# A nanobody at the surface of guanylate kinase

The nanobody covered a mixed surface on guanylate kinase from Bacillota: the start of a helix, parts of the neighbouring strands, and loops bearing both charged and hydrophobic side chains. All structures and outcomes here were computed, and none was tested experimentally.

Target sequence: MKNKGLLIVLSGPSGVGKGTICEKLVGARDDISVSVSVTTRKPRVIDKEGVTYFFRSRSEFEEMIKANKFLEWAEYSGNYYGTPVELIDEKLERGEDVILEIEVQGALKVLGKRKDALSVFVAPPDEEALYARLRNRGTETEEQIEKRIKAAEEELKHKNKYDYIVVNDVLEDAVVEIERIIKNEKEKDAK

Starting nanobody: QVQLVESGGGLVQPGGSLRLSCAASGFTFSNSAMTWVRQAPGKGPEWIAVIAPDGAIQRTDSTKGRFTISRDNAKNTLYLQMTSLKPEDTALYYCAKIYLPIDTILYRGPGTQVTVSS

Predicted starting complex, target first:
């Protein structure tokens, strides 16, 4: 029997490069993807079912809530958004790895629900360099900058709660390290 | 190495037009979704428009159709055509590569300043 894919929870502060890591991981393999949310908002011209979102009616979404089909969900701007368990599990059963790129509070909640999840925190090589990058946006007020730094500090406080911490100094090295972590974890499940 | 370099900004009178360009390198431009964002001093960033790899476009309602995003994949260049410019359009305009599955900006340029003033 082939091993299932891994559910990978990926977190890290804004500006650390999580999104770029996700894109590189997905672009390098055909058997890994980033989780696609379910939403009740209407598709835009740029949207594609199963690529940007899974589009469902409000009543369908509410039925999914009652059936406990979301790892997490929220209402935003009059529409629901949720992380679908069944759609993720279908990919995992095919041997496809799935990345959840989410913030720390949501990540800890998902990890409490999914014992099979692998958690990876992406950290900067130098926290002060990250803070300096956040200050160098050029058009933000000191208040806006301080809010972003406080958010980054809060995310970093939780890094030791993750299974792995990966430092993103050289992007390609960080991607290789995460690929190695995934491979090693899949080998543990190969029995 | 990913680079995004904006140009075409400057000082323009109300009612005028500008065409912003964004030269891209270091990634496969034709497979990437691209966006324009503006930010006035002391304000939060404001999304303007996004164009998907297949050419599908979504624009913000706040510019009321005065701004049009386009791309030339042969030249690895993103454009923003701005017309009927108003003083409230004064901002730093930057292009960005966006990863649509998680709605996240991956890279952004330094921006080009647009100033609309008499």
């Amino acid at each position: 029997m082939k091993n299932k894919g891994l559910l990978i929870v990926l977190s890290g502060p804004s500006g650390v490069g999580k999104g770029t890591i996700c894109e590189k991981l997905v672009g390098a393999r055909d058997d890994i993807s980033v989780s696609v949310s379910v939403t009740t908002r209407k598709p835009r011209v740029i949207d594609k079912e199963g690529v940007t979102y899974f589009f469902r009616s409000r009543s369908e979404f509410e039925e999914m809530i009652k059936a406990n089909k979301f790892l997490e969900w929220a209402e935003y701007s009059g529409n629901y958004y949720g992380t679908p368990v069944e759609l993720i599990d279908e990919k995992l059963e095919r041997g496809e790895d799935v990345i959840l790129e989410i913030e720390v509070q949501g990540a800890l909640k998902v990890l409490g629900k999914r014992k099979d999840a692998l958690s990876v925190f992406v950290a900067p090589p130098d926290e002060e360099a990250l803070y300096a990058r956040l200050r160098n946006r050029g058009t933000e007020t000191e208040e806006q900058i301080e809010k972003r730094i406080k958010a980054a500090e809060e995310e970093l406080k939780h890094k030791n709660k993750y299974d792995y911490i990966v430092v993103n100094d050289v992007l390609e090295d960080a991607v290789v390290e995460i690929e190695r972590i995934i491979k090693n974890e899949k080998e543990k499940d190969a029995k | 190495q990913v680079q995004l370099v904006e140009s075409g900004g400057g000082l323009v009178q109300p009612g005028g037009s500008l065409r912003l360009s964004c030269a891209a390198s270091g990634f496969t431009f034709s497979n990437s979704a691209m966006t324009w964002v503006r930010q006035a001093p002391g304000k939060g960033p404001e999304w303007i428009a996004v164009i998907a790899p297949d050419g599908a476009i979504q624009r913000t309602d706040s510019t009321k159709g005065r701004f049009t995003i386009s791309r030339d994949n042969a030249k690895n260049t993103l454009y923003l055509q701005m017309t009927s410019l108003k003083p409230e359009d004064t901002a730093l305009y930057y292009c960005a590569k966006i990863y649509l599955p998680i709605d996240t900006i991956l890279y952004r340029g330094p921006g080009t300043q647009v100033t609309v003033s008499s």

Numbering runs sequentially along each chain, without an antibody scheme. Each round made substitutions in the incumbent, the best nanobody up to that point.

## CDR3 between helix and loop

Round 1 made Tyr99His, replacing a ring that lay against Glu23 in the target helix. Introduced into the binder, it severely compromised predicted affinity. The complex could not be modelled reliably, so the loss of the larger ring's packing was only a possible cause.

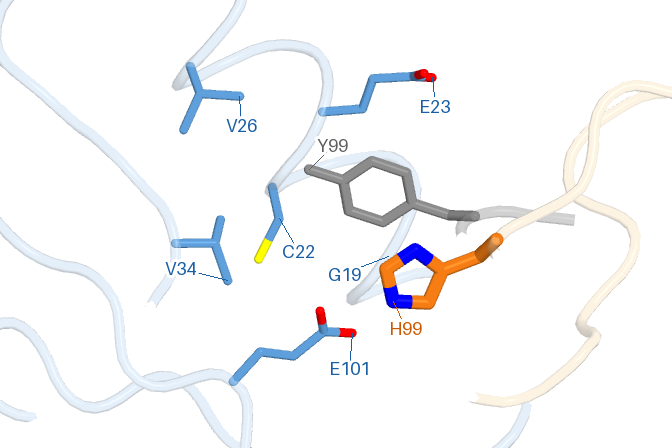
Tyr99His near target Glu23 and Val34, with the old side chain gray, the new one orange and target residues blue. The close-ups each come from a single predicted structure, whose polar contacts are dashed; only those that persist from model to model count as bonds in the text.

In round 2, Leu100Thr shortened a side chain resting on Ile46 in a target loop. The prediction was a large loss of binding, with no dependable pose. Small, polar threonine probably covered that hydrophobic residue poorly.

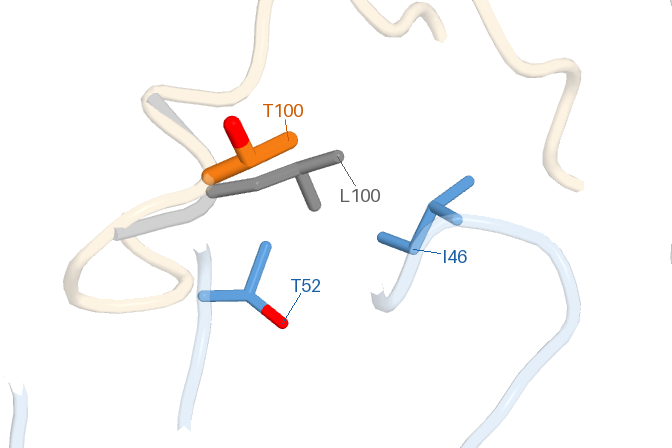
Leu100Thr beside target Ile46 and Thr52.

Round 3 tried Tyr99Ile, again removing the ring from target Glu23. Modelled engagement waned sharply, and the nanobody's placement became uncertain. Hydrophobicity alone apparently could not replace tyrosine in this background.

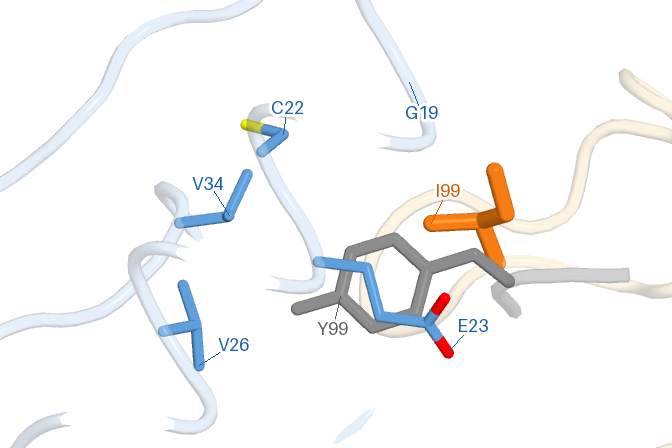
Tyr99Ile near target Gly19, Glu23 and Val34.

## CDR2 and the target's Arg44 loop

Round 4 combined Val50Thr/Asp54Ile. Val50 had touched target Ile46, while Asp54 had no regular partner. Against the incumbent, the computed effect was a steep reduction in binding, without a credible pose. A hydroxyl beside Ile46 may have been costly, but neither substitution was tested alone.

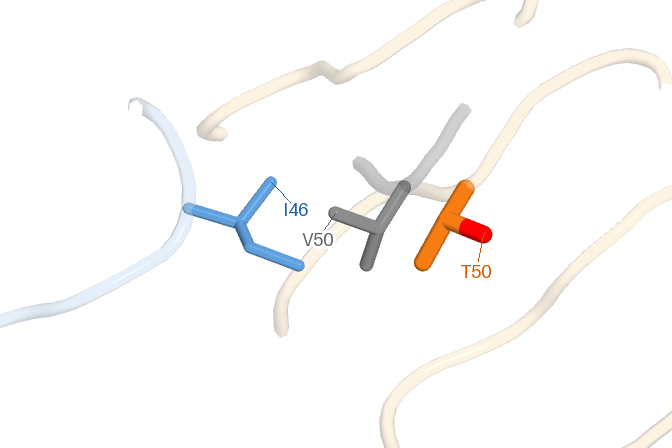
Val50Thr beside target Ile46.

Round 5 paired Ile57Phe/Leu106Tyr. Ile57 had grazed target Val45 and Ile46, and Leu106, in CDR3, had sat against target Gly19 and Glu23. Afterwards, predicted affinity was far lower, leaving the starting design as incumbent. Tyrosine may have crowded the helix, though there was no trustworthy structure to show it.

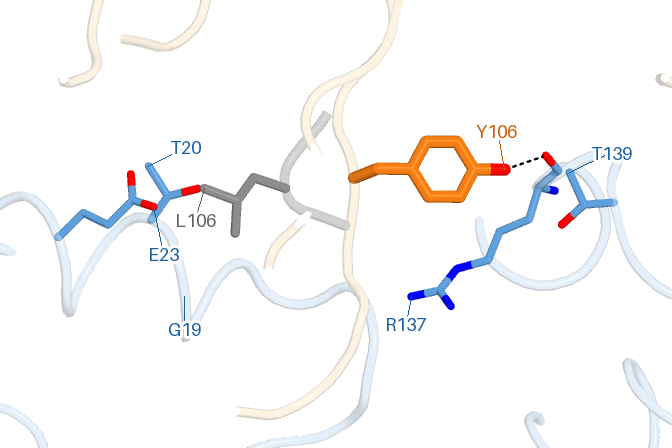
Leu106Tyr near target Gly19, Thr20 and Glu23.

Round 6 made Ile57Phe/Gln58Glu, changing that same peripheral isoleucine and a glutamine lying against target Arg44 and Ile46. The pair improved predicted affinity and was carried forward. Phe57 only brushed target Val45, whereas Glu58 contacted target Arg44 and Val45 and hydrogen-bonded to the latter's backbone. Binder Ala33, Leu100 and Asp103 gained contacts with target Ile46, Thr52 and Tyr53 respectively, while framework Leu92 left target Thr139. An acid near arginine plausibly helped, although the credit belonged to the pair.

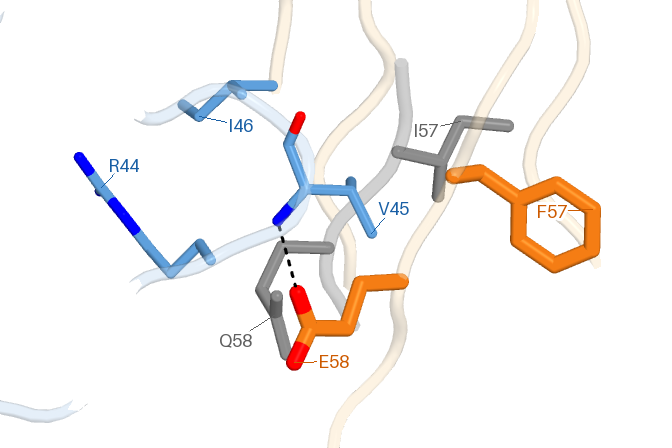
Ile57Phe/Gln58Glu alongside target Arg44, Val45 and Ile46.

## CDR2 and the CDR3 tip

In round 7, Asp103Trp removed a carboxylate that formed salt bridges with target Arg41 and Arg44 and a hydrogen bond with target Tyr53. The computed verdict was a heavy loss, and no convincing complex emerged. A bulky, neutral indole was presumably a poor partner for the arginines.

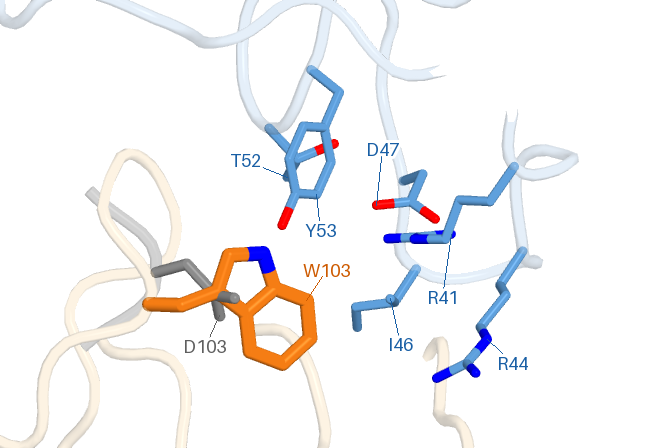
Asp103Trp among target Arg41, Arg44 and Tyr53.

Round 8 introduced Val50Ile/Ile102His. Val50 had leaned on target Ile46, and Ile102 on the target's strand residues Val34 and Glu101. Predicted engagement intensified, and this variant became the incumbent. Ile50 kept its partner, while His102 only skimmed target Tyr53 and Glu101. The pose shifted: binder Glu58 reached target Ile46, Pro101 met target Thr52, and the Leu100 backbone bonded to target Arg44, as binder Ala33, Gly42 and Tyr99 lost contacts. The benefit may have come from this reseating as a whole.

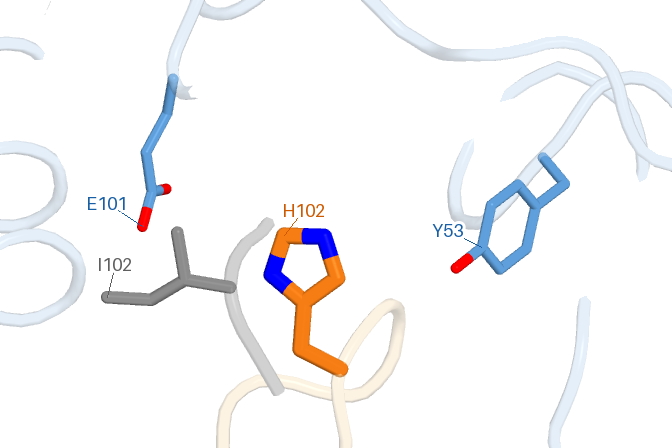
Ile102His near target Tyr53 and Glu101, with the old binder laid onto the new pose.

Round 9 tested Glu58Gln/Tyr99Ile. Glu58 had lain along target Arg44, Val45 and Ile46, while Tyr99 by then only grazed target Val34 and Glu101. The effect on modelled binding was a reduction. Gln58 retained only Arg44, losing the hydrogen bond to the Val45 backbone, and Ile99 touched target Gly19, which binder Leu106 released. A looser hold on the loop was one plausible cause.

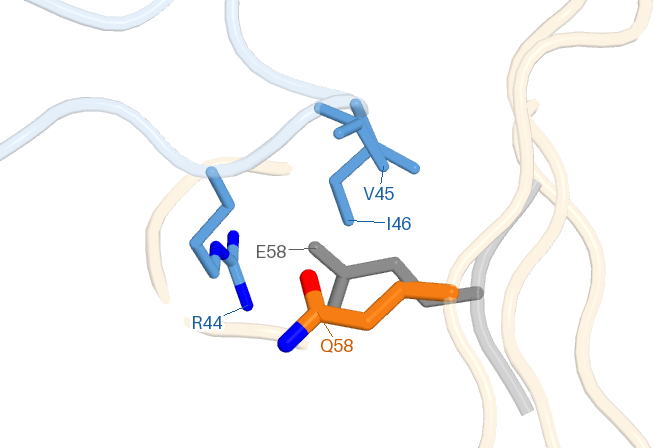
Glu58Gln alongside target Arg44, Val45 and Ile46.

Round 10 made Phe57Ile/Pro101Trp. Phe57 had been marginal, but Pro101 had nestled against target Thr52 and Tyr53, bonding to the latter through its backbone. After these substitutions, expected affinity was much lower and the pose unresolved. Tryptophan probably could not fit where the compact proline had sat.

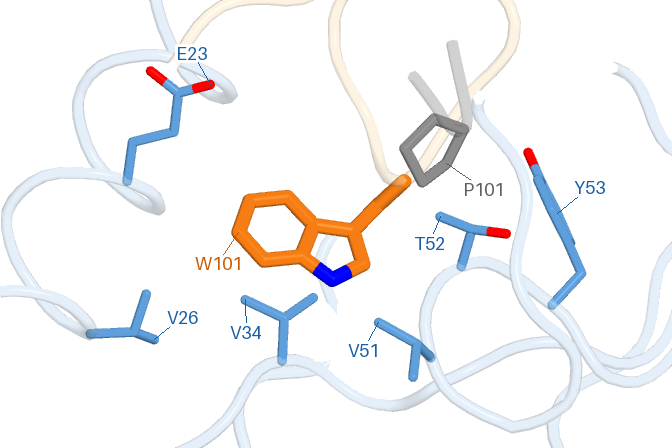
Pro101Trp near target Val51, Thr52 and Tyr53.

## The target helix and adjoining surfaces

Round 11 made Thr104Glu, at a CDR3 position with no consistent target contact. This substitution improved predicted affinity and was kept. Glu104 hydrogen-bonded to the backbone of target Gly19, despite approaching the like charge of target Glu101. Backbone amides at the start of a helix often welcome anions, which likely outweighed the repulsion.

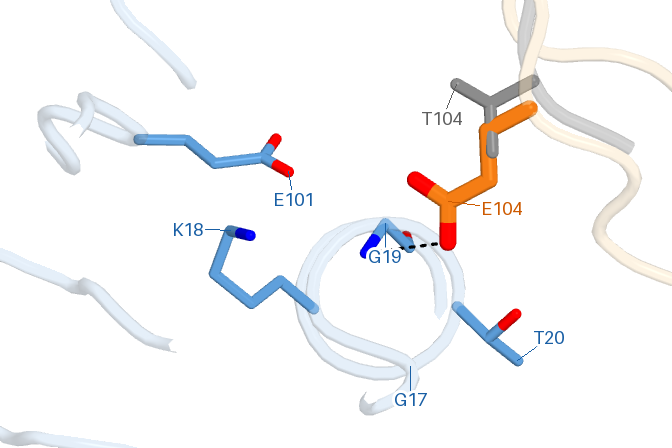
Thr104Glu near target Lys18, Gly19 and Glu101.

Round 12 combined Glu58Gln/Leu100Glu. Glu58 had contacted target Arg44 and Ile46, and Leu100 had covered target Ile46 and Thr52. The prediction was a large loss, with no reliable docking. A charge on that patch was probably unfavourable, though the change at position 58 could have contributed.

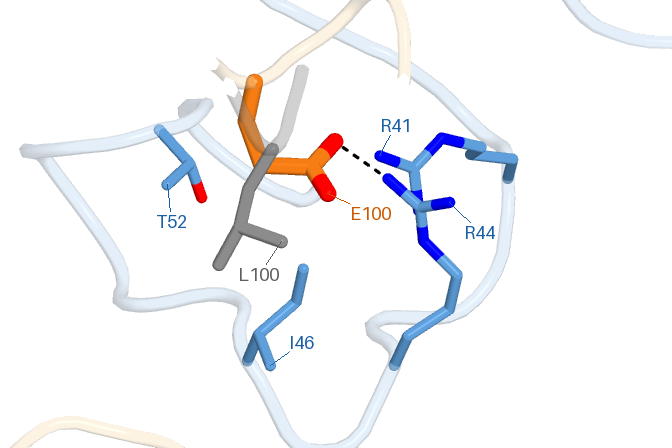
Leu100Glu among target Arg44, Ile46 and Thr52.

In round 13, Lys97Tyr/Tyr99Lys replaced a lysine salt-bridged to target Glu23 and a tyrosine lightly touching the target strands. Modelled engagement persisted about unchanged, and the incumbent stayed. Tyr97 hydrogen-bonded to Glu23 and Lys99 formed a salt bridge with target Glu101, but binder Leu100 and Pro101 lost their backbone hydrogen bonds. Gains and losses seemed to cancel.

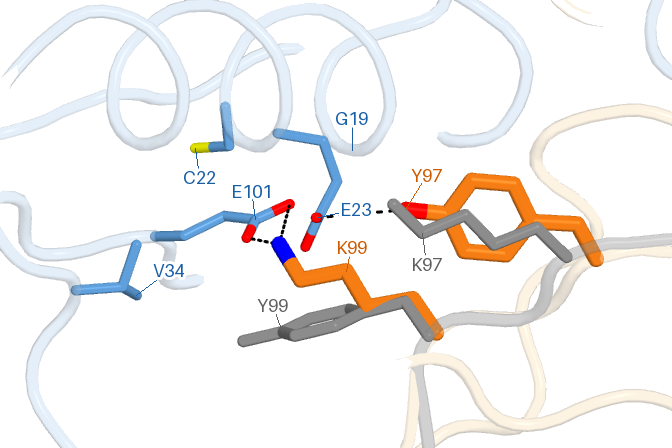
Lys97Tyr/Tyr99Lys near target Glu23, Val34 and Glu101.

Round 14 tried Tyr107Arg, where the ring had rested on target Thr20. Judged against the incumbent, predicted binding was reduced. Arg107 found no lasting partner, and packing was also lost between binder Pro45 and target Gly138, and between binder Lys97 and target Glu23. The flat ring apparently steadied this edge better than a flexible cation.

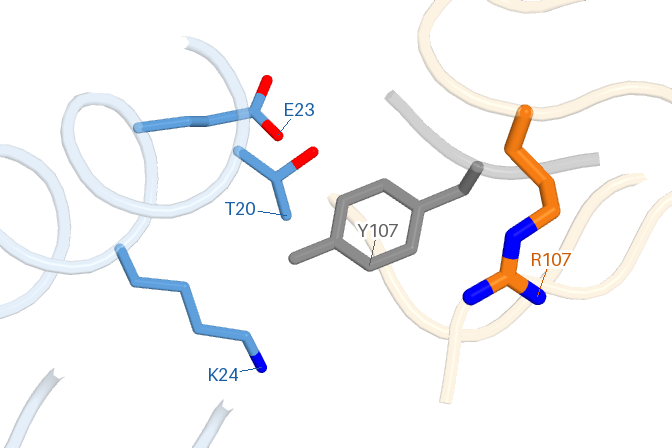
Tyr107Arg beside target Thr20, Glu23 and Lys24.

Round 15 made Glu104Met/Tyr107Asp, changing the partners of target Gly19 and Thr20 together. Computed affinity was far lower afterwards, and the binder could not be placed with confidence. Giving up both the carboxylate and the ring likely undermined the hold on the helix.

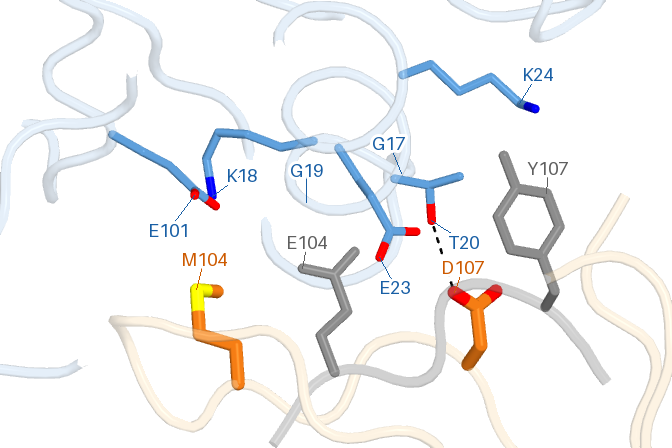
Glu104Met/Tyr107Asp near target Gly19, Thr20 and Glu23.

## CDR3 across loop and strand

Round 16 tested Leu100Tyr/Asp103Asn. Leu100 had lain on target Ile46 and Thr52, and Asp103 had paired with target Arg44. Together the substitutions compromised predicted affinity. Tyr100 packed broadly and hydrogen-bonded to target Arg41 and Asp47, while the Asn103 backbone bonded to target Arg137. These additions seemingly did not repay the loss of the salt bridge and of binder Pro101's bond to target Tyr53.

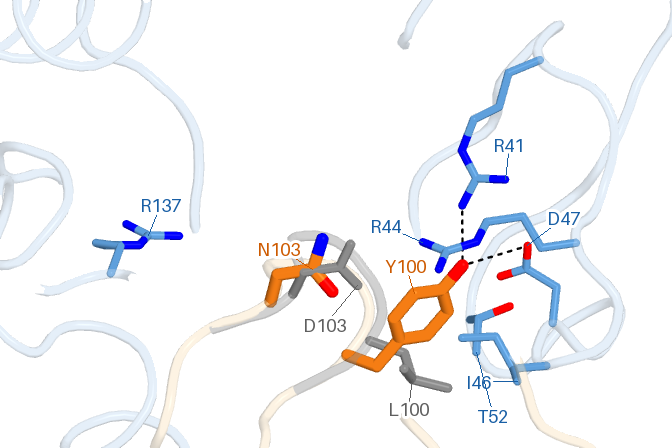
Leu100Tyr/Asp103Asn among target Arg41, Arg44, Asp47 and Arg137.

Round 17 made Phe57Ile/His102Tyr. Phe57 had brushed target Val45 and Ile46, and His102 target Glu101 and Arg137. The prediction was essentially no change, so the incumbent stood. Ile57 remained peripheral, while Tyr102 lay against target Glu101 and bonded to its backbone. Binder Ala56 and Tyr107 also gained contacts, and it was unclear why none of this helped.

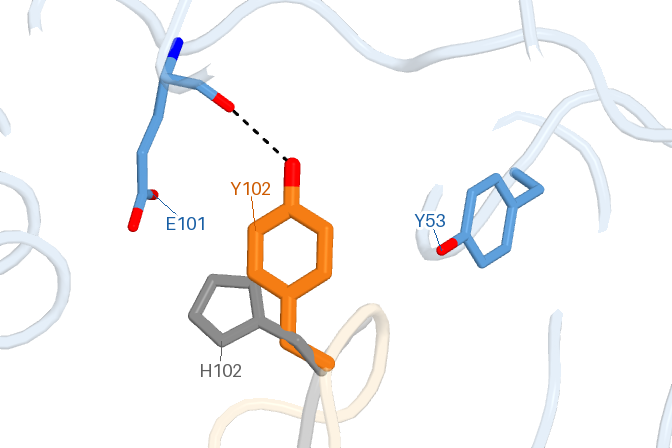
His102Tyr near target Tyr53 and Glu101.

## The interface as a whole

The best design was that of round 11, carrying Val50Ile/Ile57Phe/Gln58Glu/Ile102His/Thr104Glu. Its predicted binding was far better than the start's, with moderate confidence in the modelled interface.

Final nanobody: QVQLVESGGGLVQPGGSLRLSCAASGFTFSNSAMTWVRQAPGKGPEWIAIIAPDGAFERTDSTKGRFTISRDNAKNTLYLQMTSLKPEDTALYYCAKIYLPHDEILYRGPGTQVTVSS

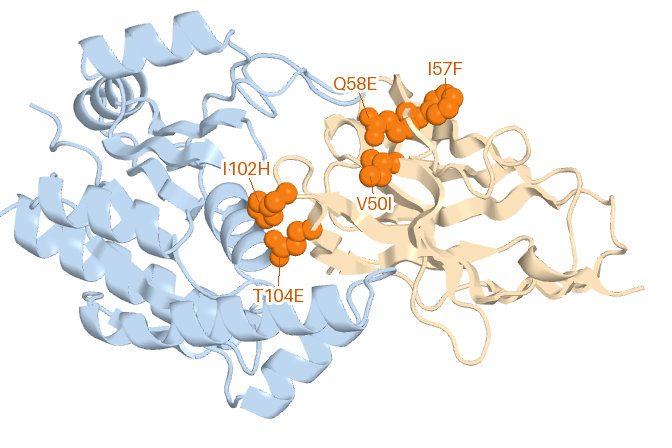
The final complex, with the target pale blue, the binder pale orange and side chains that differ from the start as orange spheres.

At the target loop, the predictions favoured aliphatic side chains at binder positions 50 and 100 around target Ile46, a compact Pro101 against target Thr52 and Tyr53, and acids at binder positions 58 and 103 near target Arg44. At the helix, they favoured binder Glu104 at the backbone of target Gly19, with Leu106 alongside, Tyr107 on target Thr20, and a polar partner at position 97 for target Glu23. Several of these preferences rested on paired substitutions.

Binder positions 57 and 102 appeared tolerant. Position 99 depended on context: histidine and isoleucine fared badly in the starting design, whereas lysine was later accommodated alongside Tyr97. The predictions argued against small polar or acidic residues at 100, tryptophan at 101 or 103, and charge at 107. Extra contacts did not reliably improve predicted binding, particularly when they came at the expense of existing bonds to target Arg44 and Tyr53.